# Substitutions in a minibinder against a DUF4136 domain-containing protein

The target is a DUF4136 domain-containing protein from Cyclobacteriaceae: MKNLAPILLLTILFCACTNFNRAVNTKKFTVPDEPIDNFMVLFVEYGDEITRLDEEHYIKAIKGKFNNLEHQRFRDHMAELSWNIFSPTLSFDYRRVFEVHQDYSFEEFQKGLDQPNLEYVLLINMKNNDAMGEVLRRNFQVFLFDKNQPNPIWTGFGYHNPGNLNQRGTARRLLNRIKKDLIRDGLIMG

The starting binder has 65 residues: SEEEREMLLEFLAIAIEDLAELIEQYEESIVDPGSPNYVSEEEFKEDAKQIIKYIIKVIKALEKL

The two are predicted to dock like this:
């Protein structure tokens, strides 16, 4: 059993030398003429796909899920980190508009988004996790919406983030990966 | 099975990428404490520990196949 450490090291080196495919796939739909300069970051755990931001999909997947008590620490970390991570793009703190554990109709949700200089929503959905016994992989789907349009202008699928959702670093890694893709795809400035 | 092994190898690849990105962010933080992605030494150690624990768990699962 004293050879376990060398095996681990060789495995890590071998994995580093192999060609691993990045799982994330991004797609642009209606790209603005200029990079956007704002969005509100929202997070839900819906468990399935979200495809539109209209009343039907809001009621099914977002209502009561973007401001609930579950994952509150993860949301707090994302709100705090977004100020610096996405700068100079302005990240609106959803907590200034929406109360924790309060139910909002679609109309009330839209009215809450009616803020000066807020035009976009960055919606992050944690889908069902993949599991192999005790080994978990969290899967995230990300959307950039014009707040007044049901179809997204940009999507990212296959974001993965192992780790404890209560840790600040978990939120940091997810947001940085999203940031890099938004910059690469021309949605925000670097 | 082959499918299980492929899934665990993908989990491993993602975790290694996460660790590499964390190391890069920490190196950047040493050079520029005002960085938007600043990572303190304490935060780096905690995050790295959790990622490494996950990697070990994946490798142990691979060994059982």
């Amino acid at each position: 059993m004293k050879n376990l450490a060398p095996i681990l090291l060789l495995t890590i080196l071998f994995c580093a030398c192999t060609n691993f495919n990045r799982a994330v796939n991004t797609k642009k739909f209606t790209v603005p003429d200029e990079p956007i300069d704002n969005f509100m970051v929202l997070f839900v755990e819906y468990g399935d796909e979200i495809t539109r931001l209209d009343e039907e999909h809001y009621i099914k997947a977002i209502k009561g899920k973007f401001n609930n008590l579950e994952h509150q620490r993860f949301r707090d970390h994302m709100a705090e980190l977004s100020w610096n991570i996405f700068s100079p793009t302005l990240s609106f703190d959803y907590r200034r508009v929406f109360e924790v554990h309060q139910d909002y109709s679609f109309e009330e949700f839209q009215k809450g988004l009616d803020q000066p200089n807020l035009e976009y929503v960055l919606l992050i959905n944690m889908k069902n996790n993949d599991a192999m016994g005790e080994v978990l992989r969290r899967n995230f789907q990300v959307f950039l919406f014009d707040k007044n349009q049901p179809n997204p202008i940009w999507t990212g699928f296959g974001y993965h983030n192992p780790g404890n959702l209560n840790q600040r670093g978990t939120a940091r890694r997810l947001l940085n990966r999203i940031k890099k893709d938004l910059i690469r795809d021309g949605l925000i400035m670097g | 099975s082959e499918e299980e092994r492929e899934m665990l190898l993908e989990f491993l690849a993602i975790a290694i990428e996460d660790l590499a990105e964390l190391i890069e962010q920490y190196e950047e933080s040493i050079v520029d404490p005002g960085s938007p992605n600043y990572v303190s030494e304490e935060e780096f150690k905690e995050d790295a520990k959790q990622i490494i624990k996950y990697i070990i768990k994946v490798i142990k699962a691979l060994e059982k196949l």

The site has two main regions. Around target residues D130 to R137, strands present hydrophobic M132 and V135 among charged neighbours. A target loop containing N161 and Q167 then leads into a helix rich in arginine, including R172, R173 and R177. The binder meets these surfaces with two helices and their connecting loop.

All structures and binding outcomes here are computed, and none has experimental support. Each mutant is built on, and compared with, the best design so far, called the working design.

## V39Y and V58F

Compared with the starting binder, V39Y and V58F produce far looser predicted binding and are discarded. Binder V39, in the loop, originally rests against target R172, and V58, in helix 2, against target V135. The mutant cannot be placed reliably. Aromatic rings may be too bulky at either position.

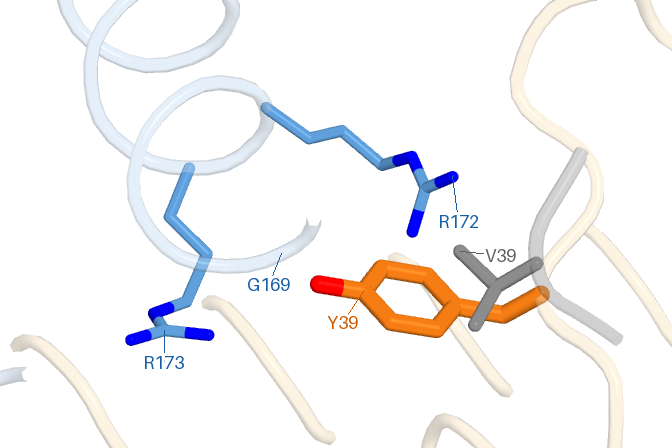
V39Y beside target G169, R172 and R173, with the old side chain gray, the new one orange and target residues blue. In every panel, a dashed line is a polar contact in that particular model; some don't hold up in repeat predictions, and the text doesn't count them.

## E4Q, F11Y and E46Y

E4Q, F11Y and E46Y amount to a predicted downgrade and are dropped. In helix 1, binder Q4 still touches target M132, but Y11 loses phenylalanine's contacts with target D130 and M132. In helix 2, binder Y46 lies against target Q167 without glutamate's hydrogen bond. Either loss could contribute.

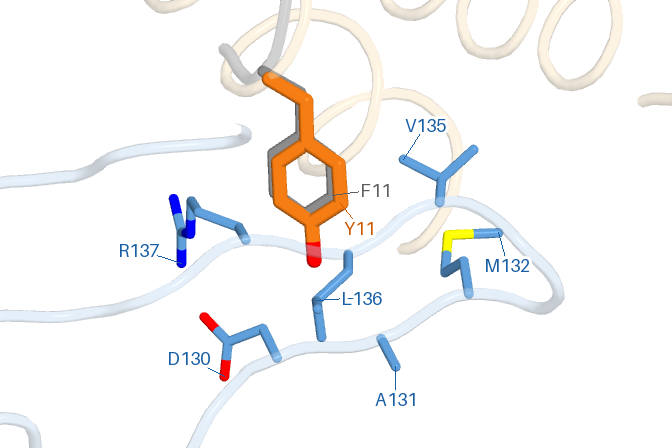
F11Y with target D130, M132, V135 and R137.

## F11R, D18E and Q25A

The binder with F11R, D18E and Q25A, all in helix 1, is predicted to underperform the working design, which stands. Binder R11 forms a salt bridge with target D130, but leaves M132 and approaches the like-charged R137. Binder E18 loses aspartate's bridge to target R177, while A25 gives up only marginal contacts.

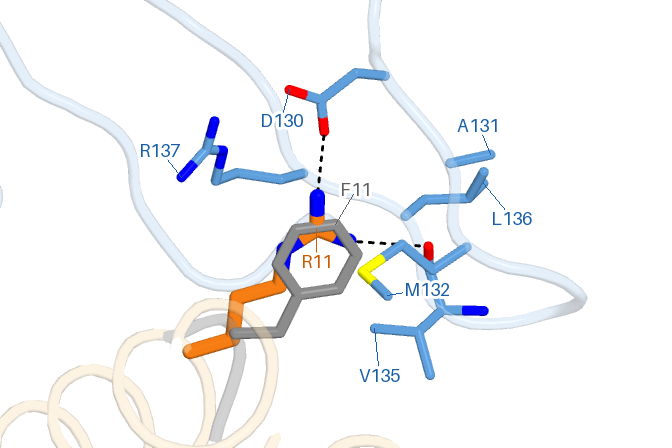
F11R with target D130, M132, V135 and R137.

## E46L and D47L

Against the working design, E46L with D47L likely loses heavily on predicted binding and is rejected. The original helix 2 carboxylates hydrogen-bond to target Q167 and pair with target R173, respectively. Leucine can do neither, which may explain why no dependable complex emerges.

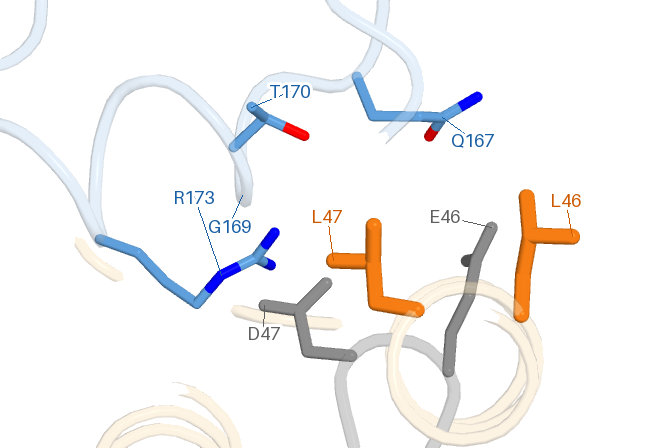
D47L and E46L with target Q167, G169 and R173.

## M7W, F11R and D47E

In the modelled complex, M7W, F11R and D47E greatly enhance affinity, and this mutant becomes the working design. Where binder M7 reaches only target M132, W7 spreads across D130, A131, M132, V135 and R137. The longer binder E47 bridges to target R172 as well as R173, and the backbone of binder R11 hydrogen-bonds to target N161.

Tryptophan's broad ring plausibly suits the strand surface, but the binder also shifts position, and no substitution can take sole credit.

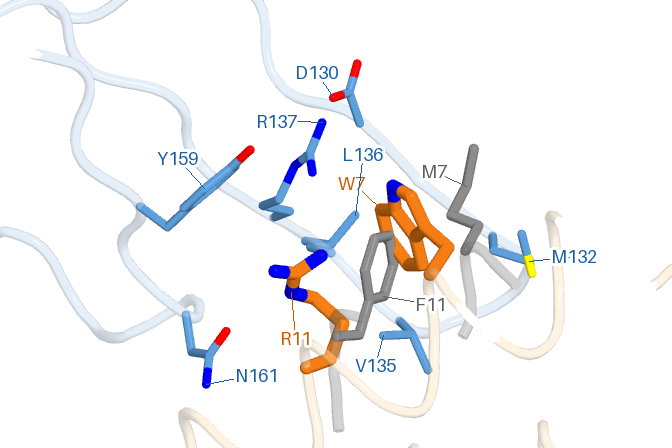
F11R and M7W with target D130, M132, V135, R137 and N161.

## Q25W and Q50E

Q25W and Q50E strengthen predicted binding and are both kept. Binder W25 exchanges a hydrogen bond to target R172 for contact along R172, R173 and N176, perhaps because aromatic rings sit well against arginine. Binder E50, in helix 2, preserves the hydrogen bond to target Q167 while adding negative charge near the basic helix.

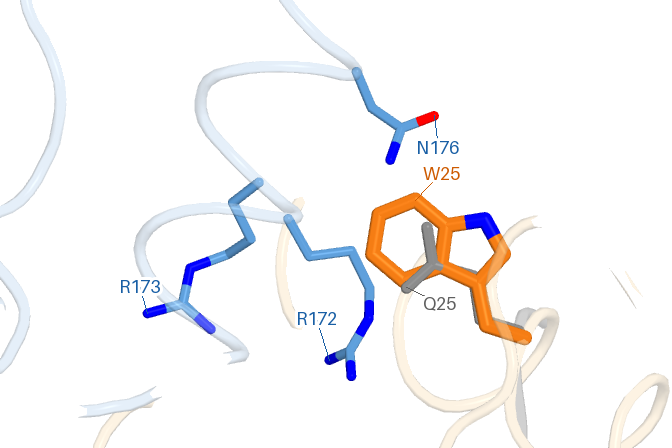
Q25W with target R172, R173 and N176.

## R11G and E47S

R11G and E47S produce tighter predicted binding and enter the working design. Both new residues only graze the target: binder position 11 loses its hydrogen bonding to target N161, and position 47 its bridges to target R172 and R173. However, target R137 gains a salt bridge with binder E10 and a hydrogen bond with the backbone of binder W7. Removing a positive charge beside R137 may outweigh the losses.

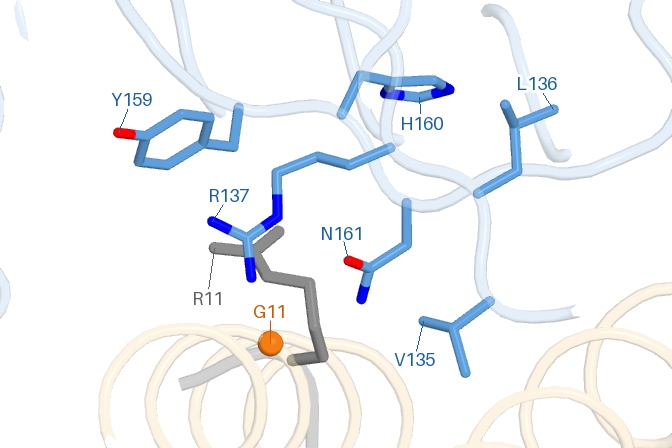
R11G with target V135, R137 and N161.

## W7M and W25D

W7M with W25D is a downgrade in computed binding, so both tryptophans stay. Binder M7 no longer reaches target A131 or V135, and D25 makes no lasting contact despite the nearby target arginines. Lost aromatic coverage is a likely cause, although the two positions cannot be separated here.

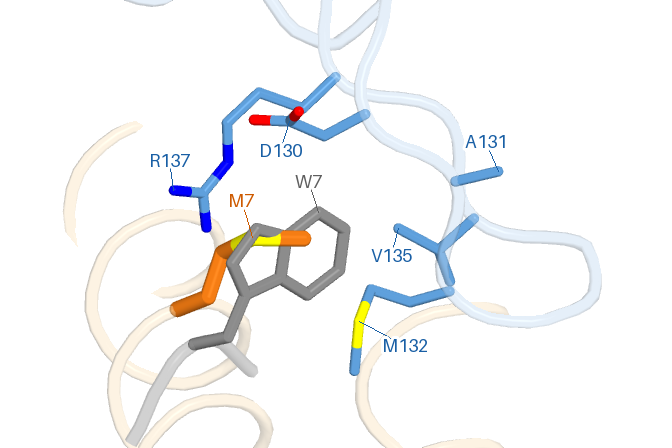
W7M with target D130, A131, M132, V135 and R137.

## A15T, I16M and E43Y

The mutant with A15T, I16M and E43Y is expected to fall far short of the working design and is set aside. Beforehand, binder A15 and I16 in helix 1 lie near target N161 and L13, respectively, while E43 in helix 2 bridges to target R168 and R172. Losing that charge may matter, but the mutant's placement is too uncertain to tell.

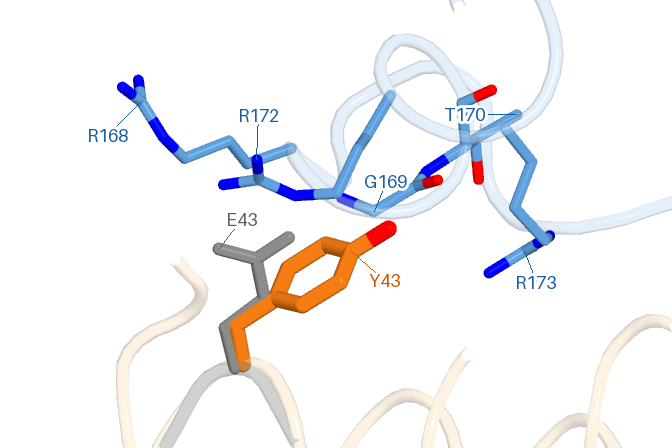
E43Y laid onto the earlier design's pose, with target R168, G169 and R172.

## E50K and A61V

E50K and A61V likely lose by a wide margin in predicted binding, and neither is kept. Binder K50 touches target Q167 without the hydrogen bond, while V61, in helix 2, settles against target V135. The binder shifts, and its E43 loses the bridge to target R168. Lysine's positive charge probably suits this basic region poorly.

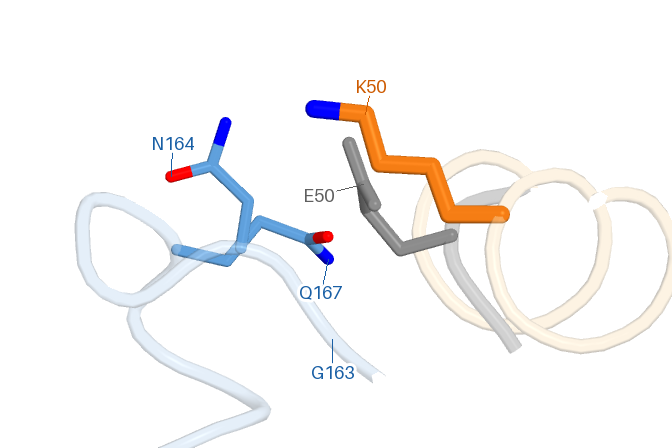
E50K with target G163, N164 and Q167.

## A13Q and I59K

A13Q with I59K is roughly neutral for modelled affinity and is not adopted. In helix 1, binder Q13 trades contact with target F20 for a hydrogen bond to the backbone of N19, possibly an even exchange. Binder position 59, in helix 2, has no persistent partner on the target either way.

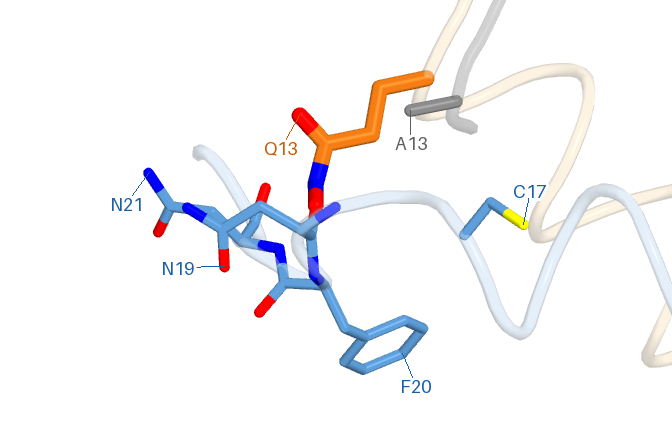
A13Q with target N19 and F20.

## W25I, E50Q and A61G

W25I, E50Q and A61G weaken predicted binding and are discarded. Binder I25 only brushes target N176, giving up the arginine contacts, and G61 loses a marginal contact with target V135. Binder Q50 hydrogen-bonds to target Q167 and R173, apparently without compensating for the lost ring or charge.

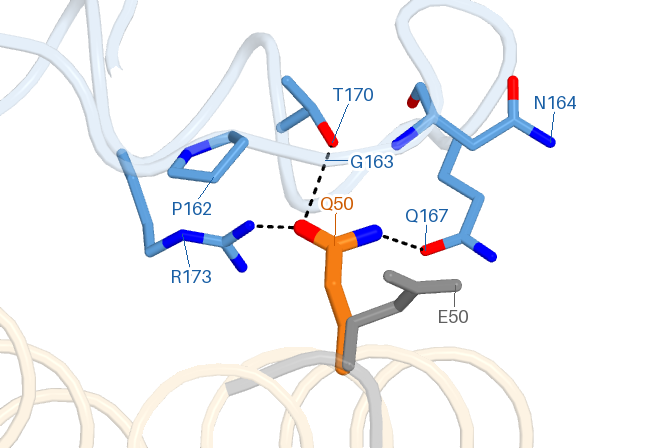
E50Q with target G163, Q167 and R173.

## E4P and W25E

E4P and W25E give looser computed binding, leaving the working design in place. Binder P4 still meets target M132, although proline may disturb helix 1. Binder E25 hydrogen-bonds to target N176 but leaves R172 and R173, suggesting that negative charge does not replace tryptophan's surface here.

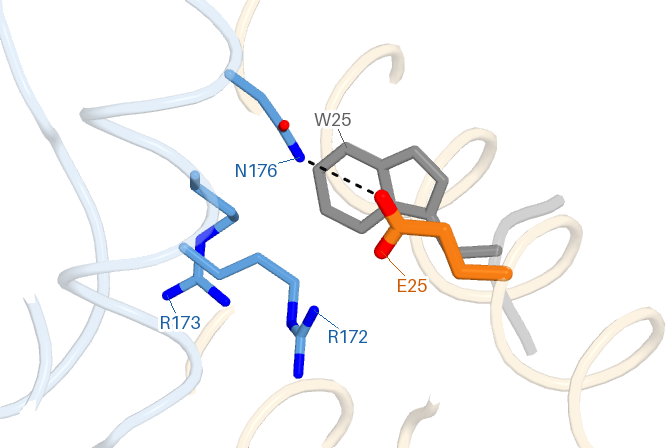
W25E with target R172, R173 and N176.

## L12F and I16M

L12F and I16M are about neutral for predicted binding and are not carried forward. In helix 1, binder F12 only skims target L10, and M16 loses isoleucine's contact with target L13. That contact seems dispensable, which points to A15T or E43Y as the cause of the earlier large loss involving I16M.

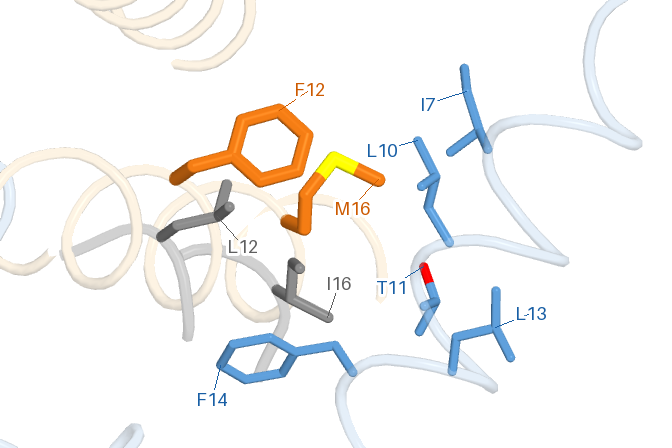
I16M and L12F with target L10 and L13.

## E17D and Y54F

The binder with E17D and Y54F roughly matches the working design in predicted binding and does not replace it. Binder D17, in helix 1, keeps the bridge to target R22. Binder F54, in helix 2, stays against target V135, N161 and P162 and adds R137, so the tyrosine hydroxyl appears unnecessary.

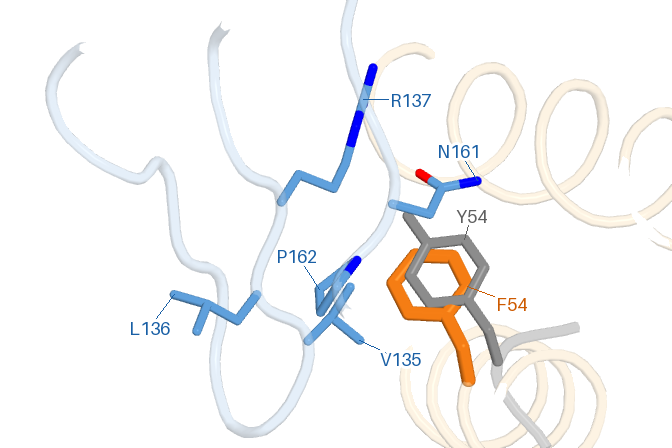
Y54F with target V135, R137, N161 and P162.

## M7W, F11G, Q25W, D47S and Q50E together

The best design overall carries these five substitutions and is predicted to bind far better than the start, with a confidently modelled interface: SEEEREWLLEGLAIAIEDLAELIEWYEESIVDPGSPNYVSEEEFKESAKEIIKYIIKVIKALEKL

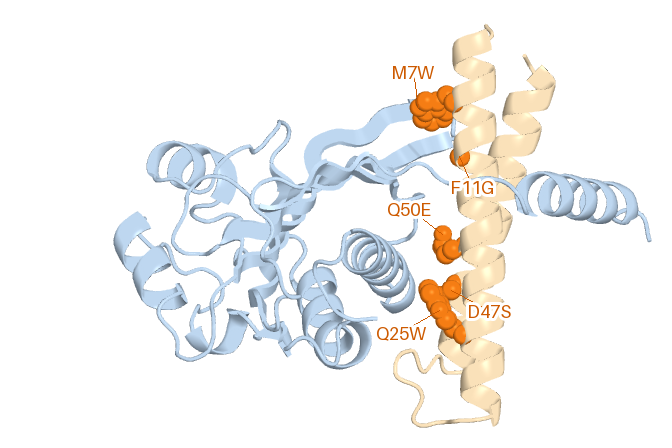
The final complex, with the target pale blue, the binder pale orange and side chains that differ from the start as orange spheres.

The predictions favor a broad aromatic side chain on each region of the site: binder W7 over the target strands and W25 against target R172, R173 and N176. Binder position 54 accepts either tyrosine or phenylalanine. Around these rings, the favored design places acidic residues at binder positions 10, 17, 18, 21 and 43 to meet the target's positive charges, and at 50 to meet target Q167. Small residues serve at binder positions 11 and 47.

The predictions disfavor replacing either tryptophan, enlarging binder V39 and V58 together to aromatics, or putting leucine at both 46 and 47. They also argue against lysine at 50 and, less clearly, tyrosine at 43. Because every mutant combines substitutions, each preference at a single position remains an inference.